# Side-chain recognition between a minibinder and a bacterial RidA family protein

The surface this minibinder covers on its target, a bacterial RidA family protein, is formed by two helices and the loops around them. Nonpolar side chains lie near its middle, among lysines, acidic residues and exposed backbone groups.

Target sequence: MPRTTLRPKSLDFQPRPTYPYSPGTRGGGMIFTAGQVAWDETGEVTGIGDVAAQTRQTLKNVVAVLCEGGASVDDVIKCTVYLADIRDFKAMNAEFAKLFPTDPPARTTIQAKLAEPTMLVEIEAVAWVGS

Starting binder, 80 residues: GRLKPLNPQDDIIVAAFLRQLAGSDDEATQKSILRGIAYVVPPNAAPPKDWAELLAALTDSHKRLLREEGDERIQEWMRQ

Predicted complex (target, then binder):
Amino acid sequence: MPRTTLRPKSLDFQPRPTYPYSPGTRGGGMIFTAGQVAWDETGEVTGIGDVAAQTRQTLKNVVAVLCEGGASVDDVIKCTVYLADIRDFKAMNAEFAKLFPTDPPARTTIQAKLAEPTMLVEIEAVAWVGS
Amino acid sequence: GRLKPLNPQDDIIVAAFLRQLAGSDDEATQKSILRGIAYVVPPNAAPPKDWAELLAALTDSHKRLLREEGDERIQEWMRQ
């Protein structure tokens, strides 16, 4: 079965084919999101200097891809969180817990230099929607 | 305070989750969808622009779940 591209309307701002990746893909009952950052519907990074605000916006972008693929938040089995500064771990955690208050997905959190200096957090998710 | 329209991004996401809810028969899945909506909706938000259509697509069972378990902001939208 070929993969299906997931491109929710809220993330349909990137010029094609300038960026060679999809916001998400679905195949074989699995959904993979690209790494999402805190961009709004125009493609601009929001919440400058505010890791909690950026985490919230990033997670909204992740759930938009999940919804396009037919998943809801409880279908997420793994997240990978990339922080520009690992010292923001607690602030990111507090916001993450609002979406996943119980039985959270497996998670990896690391420090990484992100694509632009205004990006404080990037999150990718894997979800299962198979039977 | 005065209710504010959802920004275009949030309007799209909330509408998509409400459509997902309309197609869902499983209560655990429905509760998961409601948590996604509650996460996206900011304080003092007006309903999405297509609210009447979105609400009309929900079954009585979905509406009951929203009234009993849904976020207070969505419950207020239903009281119109």

Binder helix 1 runs from the target loop bearing Asp40 and Glu41, past target Lys60 and Ala64, to Cys67. Binder helix 2 reaches from the target's Ser72 and Asp74 to its Arg56, Leu59 and Leu99.

All structures and effects on binding described here are computed estimates, not measurements. Each mutant carries one or more swaps and is compared with the parent, the best design up to that point.

## Arg35Ala

What Arg35Ala does to predicted binding, relative to the parent, is reduce it sharply. On binder helix 2, Arg35 forms a salt bridge with target Asp74, hydrogen-bonds to the backbone of Leu99 and rests against Val73 and Pro101. Alanine, with neither the reach nor the charge, keeps none of this. Binder Gln20 also loses touch with target Cys67. Arginine stays.

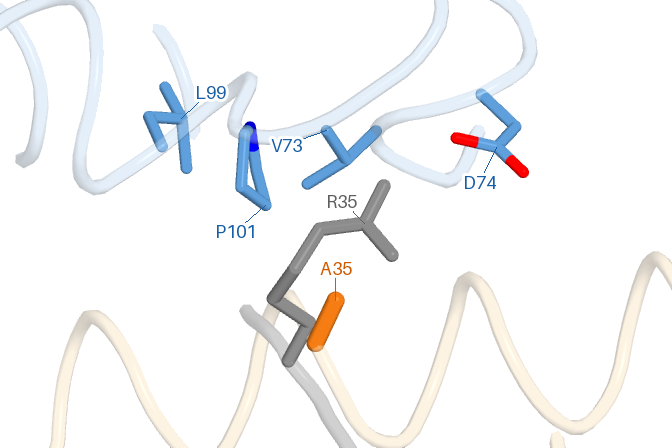
Arg35Ala beside target Val73, Asp74, Leu99 and Pro101, with the old side chain in gray, the new one in orange and target residues in blue. Each close-up shows one of several predicted models, with close polar atoms joined by dashes; the discussion ignores those that don't recur across predictions.

## Val40Glu

Val40Glu pushes predicted binding steeply downward. Val40, on binder helix 2, lies against target Lys60 while its backbone hydrogen-bonds to target Arg56. An acid might seem a good partner for these basic residues, but the mutant cannot be placed reliably on the target. The cost of partly burying a carboxylate may outweigh any attraction. The parent stands.

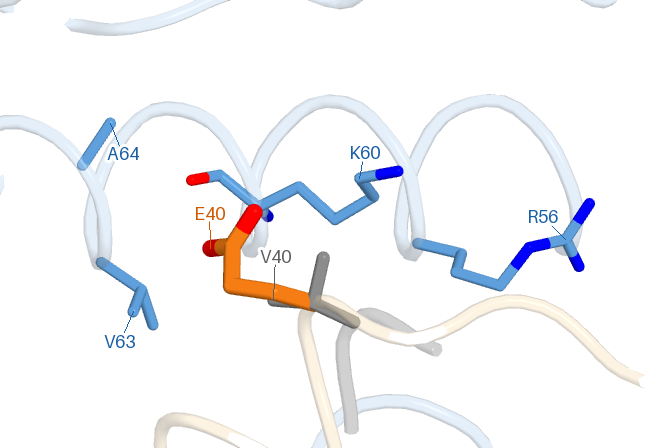
Val40Glu with target Arg56, Lys60, Val63 and Ala64.

## Gln9Leu and Tyr39Ile

Swap in Gln9Leu and Tyr39Ile, and the design ends up a far weaker binder in the prediction. Binder Gln9, on helix 1, hydrogen-bonds to target Gln57 and Asn61. Binder Tyr39, on helix 2, sits among target Arg56, Leu59, Lys60, Lys98 and Leu99. The mutant gives up both an amide and a broad ring, and has no dependable bound structure, so the loss cannot be apportioned. Neither swap is kept.

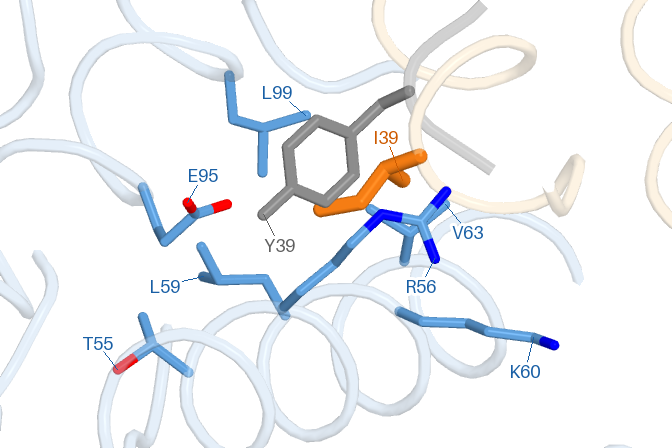
Tyr39Ile among target Arg56, Leu59, Lys60, Glu95 and Leu99.

## Tyr39Phe

Introduce Tyr39Phe and the result is an improvement in predicted binding. The binder's ring still meets target Leu59 and Leu99, along with Arg56, Lys60 and Lys98, whose long side chains offer nonpolar surface despite their charged tips. A hydrogen bond to target Glu95 disappears, as does a backbone hydrogen bond to Arg56. The tyrosine hydroxyl perhaps costs more to strip of water than its bond repays. This mutant becomes the parent.

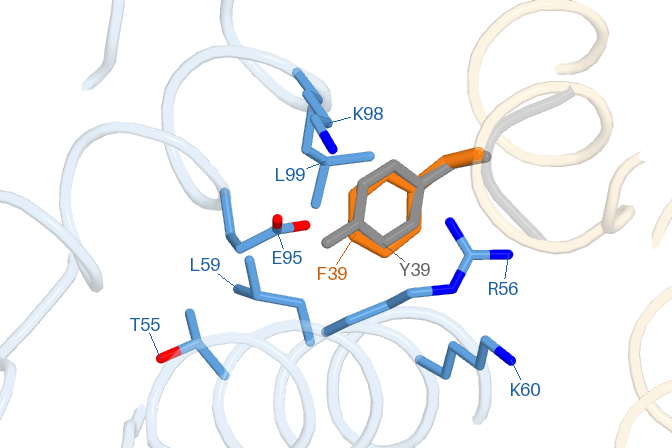
Tyr39Phe surrounded by target Arg56, Leu59, Lys60, Glu95, Lys98 and Leu99.

## Gln20Leu and Arg35Tyr

With Gln20Leu and Arg35Tyr, modelled target binding is greatly diminished. On binder helix 1, Leu20 touches target Cys67 and Gly70 but cannot reproduce glutamine's hydrogen bond to the Ala71 backbone. Binder Tyr35 merely grazes target Val73, abandoning arginine's links to Asp74, Leu99 and Pro101. Both helices lose polar attachments, and either loss could matter. The pair is dropped.

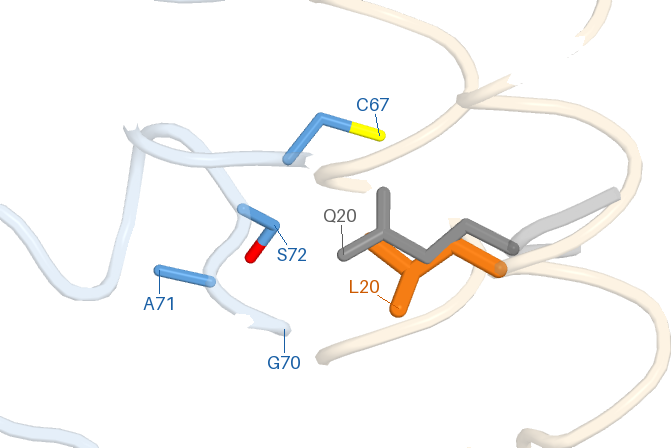
Gln20Leu next to target Cys67, Gly70, Ala71 and Ser72.

## Ile12Leu and Gln20Glu

As a variant of the parent, the mutant with Ile12Leu and Gln20Glu is predicted to be a weaker binder. On binder helix 1, Leu12 covers target Lys9 and Ser10 just as isoleucine does. Binder Glu20 stays against target Cys67 but loses the hydrogen bond to the Ala71 backbone. Glutamate lacks glutamine's donor group, which is a plausible cause, although this mutant alone cannot separate the swaps. Neither is carried forward.

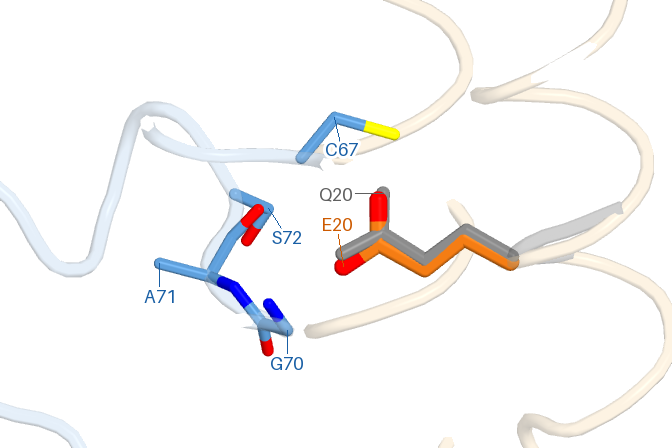
Gln20Glu next to target Cys67, Gly70, Ala71 and Ser72.

## Ile12His and Val40Trp

What Ile12His and Val40Trp do to computed binding is lower it drastically. In the parent, compact aliphatic side chains fill both positions, Ile12 against target Lys9 and Ser10, and Val40 against target Lys60. No trustworthy complex emerges for the mutant. Tryptophan may crowd the target helix, histidine may be too polar for its place, or both. The parent is unchanged.

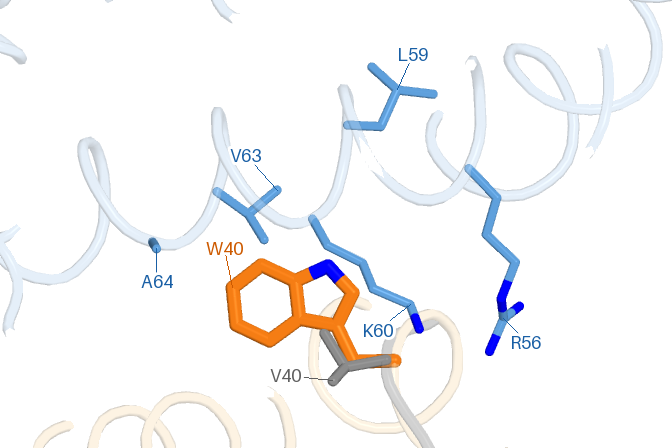
Val40Trp, laid onto the earlier design's pose, with target Arg56, Leu59, Lys60, Val63 and Ala64.

## Phe39Met

Phe39Met drives predicted binding far downward. Methionine keeps target Leu59, Lys60 and Leu99 and adds Val63, but no longer reaches Arg56 or Lys98. Contacts along binder helix 1 shift too: some are gained, while Gln9 loses its hydrogen bonds to target Gln57 and the Trp39 backbone. A flexible chain apparently fills this broad site less well than a flat ring. Phenylalanine stays.

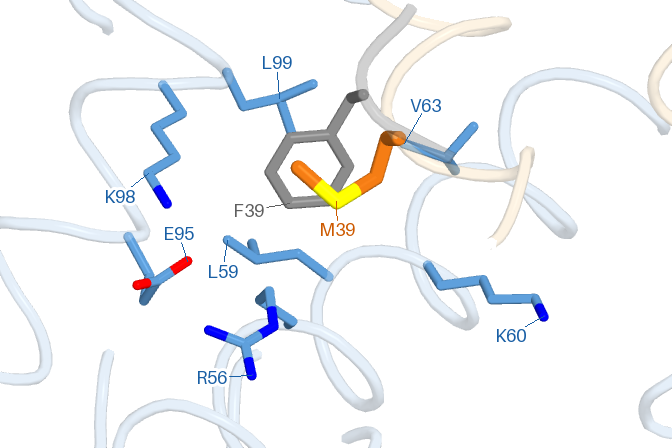
Phe39Met among target Arg56, Leu59, Lys60, Val63, Lys98 and Leu99.

## Phe17Arg

Swap in Phe17Arg and the binder is expected to end up much weaker. Phe17, on binder helix 1, covers a nonpolar patch made of target Val63 and Cys67. The mutant's placement is too uncertain to yield contacts, but arginine would presumably bring a charge onto a patch unable to compensate for it. The swap is discarded.

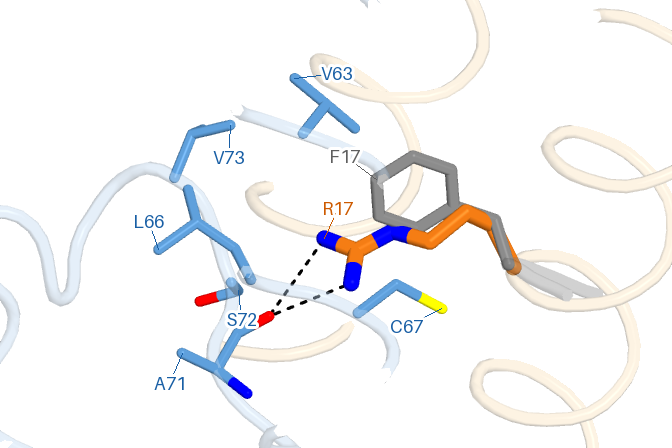
Phe17Arg facing target Val63, Leu66, Cys67 and Val73.

## Ser32Val

Introduce Ser32Val and what follows is a large decline in modelled binding. Ser32, on binder helix 2, hydrogen-bonds to target Ser72 and to the backbone of Val73 and Asp74. Valine still touches Asp74 but has no hydroxyl, probably leaving the loop's polar groups unsatisfied. Far away, binder Gln9 loses target Trp39, Asp40 and Glu41, while binder Ala16 gains target Cys67. Serine is retained.

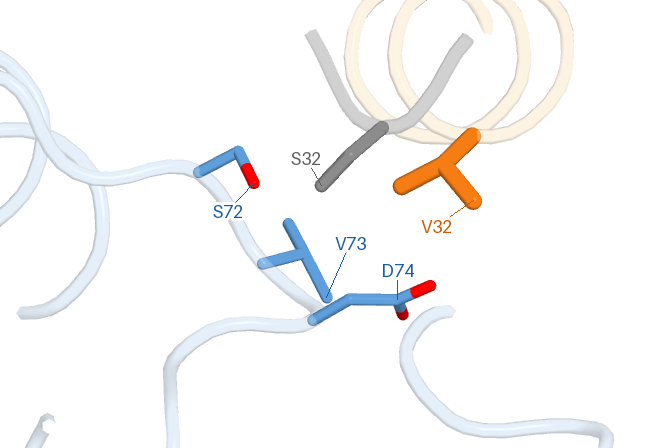
Ser32Val against target Ser72, Val73 and Asp74.

## Arg35Trp

In the Arg35Trp mutant, predicted target binding is diminished. The indole lies on target Pro101 and Thr102, but the Asp74 salt bridge and the hydrogen bond to the Leu99 backbone are gone. Binder helix 1 also trades contacts, with Gln9 leaving the target loop around Asp40 and bonding to Ser10. Nonpolar contact seems to replace only part of what arginine supplies, and the parent remains.

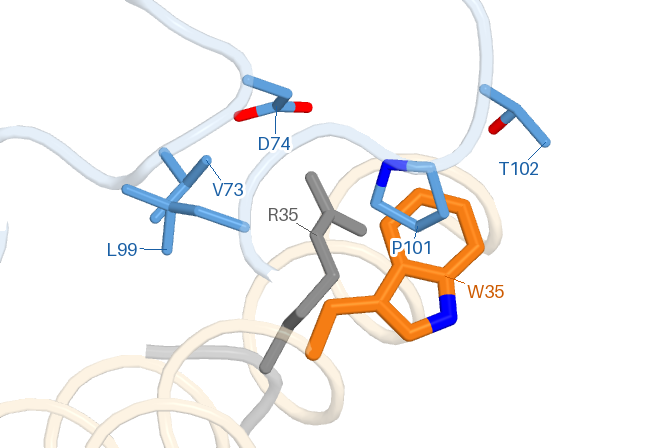
Arg35Trp with target Asp74, Leu99, Pro101 and Thr102.

## Ile13Leu and Leu18Phe

Relative to the parent, the mutant carrying Ile13Leu and Leu18Phe is computed to be a stronger binder. Both swaps lie on binder helix 1. Leu13 keeps target Lys60 and Ala64 but lets go of Ser10, and position 18 has no lasting target contact before or after. Binder Gln9 loses its hydrogen bond to target Asn61. These contacts do not explain the gain, and neither swap can be credited alone. Both pass into the new parent.

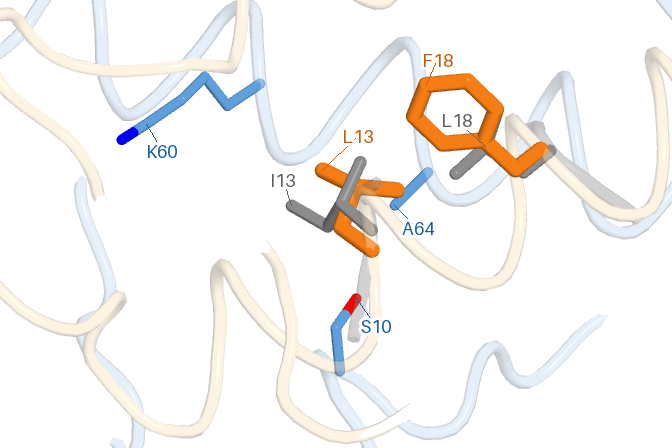
Ile13Leu and Leu18Phe with target Ser10, Lys60 and Ala64.

## Gln9Ala

The effect of Gln9Ala on predicted binding is to reduce it. In this parent, binder Gln9 hydrogen-bonds to target Gln57 and the backbone of Ser10 and Trp39, joining separate stretches of the target chain. Alanine only leans on Ser10 and Glu41. Binder Ile12, Leu13 and Gln20 also shed contacts, suggesting that the amide helps seat the whole helix. Glutamine stays.

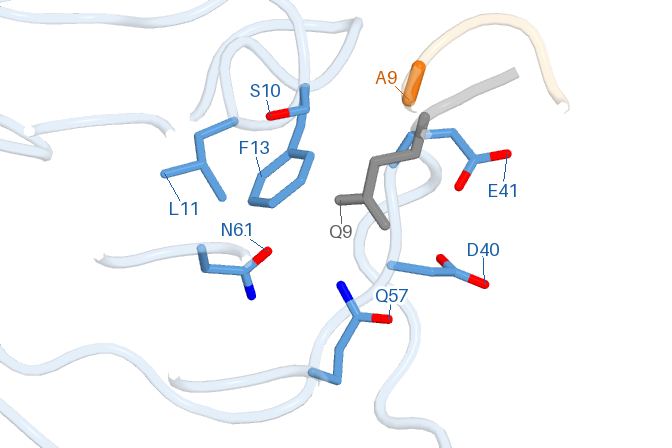
Gln9Ala near target Ser10, Asp40, Glu41, Gln57 and Asn61.

## Arg35Leu

Arg35Leu moves modelled binding downward. Leucine preserves the contact with target Pro101 but can neither pair with Asp74 nor bond to the Leu99 backbone. Elsewhere, binder Gln9 exchanges its hydrogen bond to target Trp39 for one to Asn61. As with alanine, tyrosine and tryptophan, the missing guanidinium group is the likely problem. The swap is not kept.

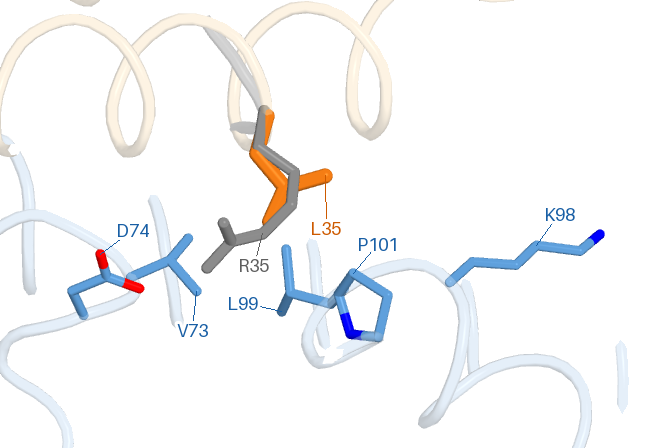
Arg35Leu beside target Val73, Asp74, Leu99 and Pro101.

## Ile12Leu and Leu13Glu

Swap in Ile12Leu and Leu13Glu, and predicted affinity ends up far lower. The mutant settles into no reliable bound arrangement. Binder position 12 remains aliphatic, whereas position 13 puts a carboxylate where leucine lies on target Lys60 and Ala64. Burial of that charge is a reasonable suspect despite the nearby lysine, though the swaps are not separated here. Both are left behind.

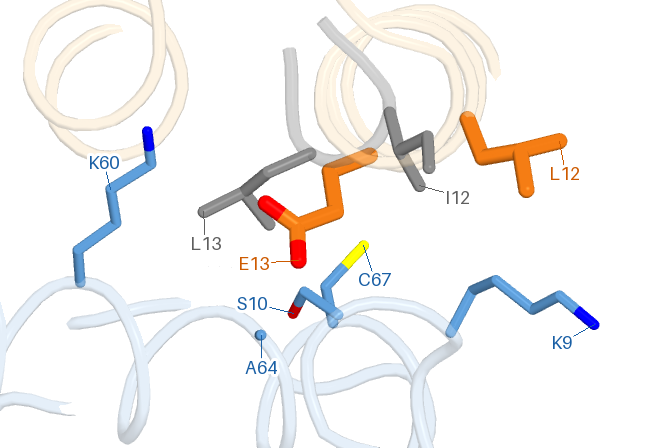
Leu13Glu and Ile12Leu with target Lys9, Ser10, Lys60, Ala64 and Cys67.

## Phe17Leu

Introducing Phe17Leu brings an improvement in computed binding. Binder Leu17 meets the same target residues as the ring it replaces, Val63 and Cys67, so the contacts alone give no reason for the gain. Taken with the arginine result, it suggests that the patch needs a nonpolar partner and accommodates a smaller one more comfortably. This mutant becomes the parent.

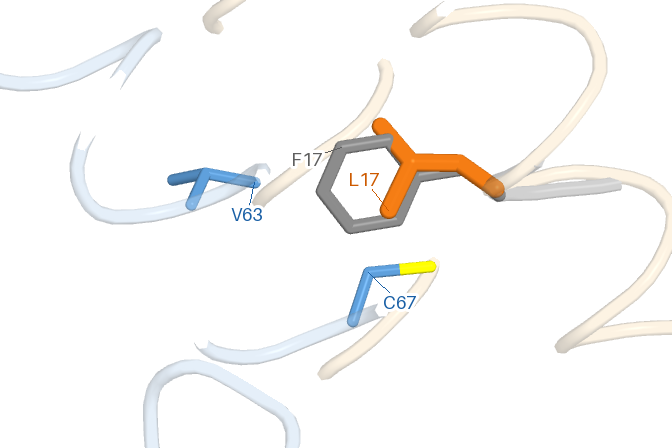
Phe17Leu against target Val63 and Cys67.

## Ala28Arg

With Ala28Arg, predicted target binding is essentially preserved. Ala28, on binder helix 2, only brushes target Asp74, while arginine extends to form a salt bridge with Asp75. Binder Arg35 gains contact with target Val73, and binder Pro8 loses target Glu41. A salt bridge at the rim competes with water, which may be why it adds so little. The parent keeps alanine.

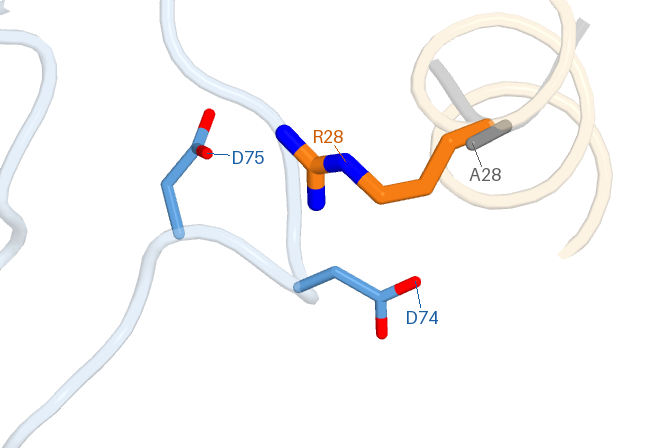
Ala28Arg near target Asp74 and Asp75.

## Ile12Leu

As a variant of the parent, Ile12Leu is predicted to bind about equally well. Either isomer on the binder rests on target Lys9 and Ser10, and isoleucine is retained. This neutrality points to Gln20Glu and Leu13Glu as the damaging swaps in the earlier pairs, with the caveat that those mutants have different parents.

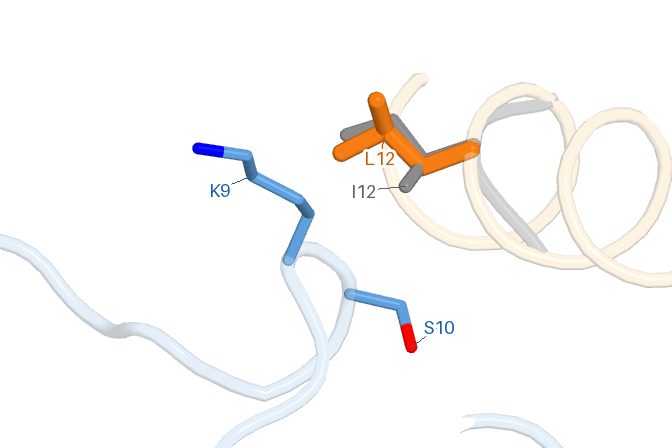
Ile12Leu against target Lys9 and Ser10.

## The design with Ile13Leu, Phe17Leu, Leu18Phe and Tyr39Phe

The best design overall combines Ile13Leu, Phe17Leu, Leu18Phe and Tyr39Phe. It is predicted to bind far better than the starting binder, and its interface is modelled with confidence.

Final sequence: GRLKPLNPQDDILVAALFRQLAGSDDEATQKSILRGIAFVVPPNAAPPKDWAELLAALTDSHKRLLREEGDERIQEWMRQ

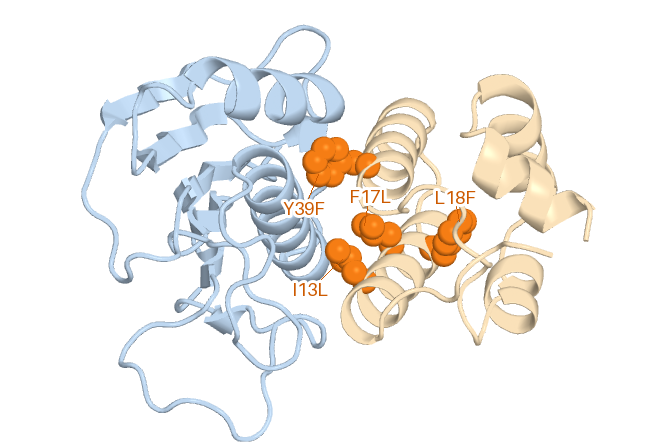
The whole final complex, with the target in pale blue, the binder in pale orange and the side chains that differ from the start as orange spheres.

## What this target wants from a binder

At the center, the predictions favor nonpolar side chains of well-matched shape. Binder position 39 does best with phenylalanine, spread over target Leu59, Leu99 and their basic neighbors. Leucine at binder position 17 suits target Val63 and Cys67, and valine at 40 suits target Lys60. Leucine at binder position 13, over target Lys60 and Ala64, is favored in combination with Phe18.

Around that center, they favor specific polar partners: a small hydroxyl at binder position 32 for the target loop from Ser72 to Asp74, arginine at 35 for target Asp74 and the Leu99 backbone, and glutamines at 9 and 20 for exposed target backbone. Binder Asp10 pairs with target Lys60 in both the starting and final designs, though no swap tests it. The binder tolerates leucine at 12 and arginine at 28 without predicted benefit.

The predictions argue against placing charge at binder positions 13, 17 or 40, even with an opposite charge nearby, against giving up the ring at 39, and against trading the hydrogen-bonding side chains at 9, 32 and 35 for nonpolar ones.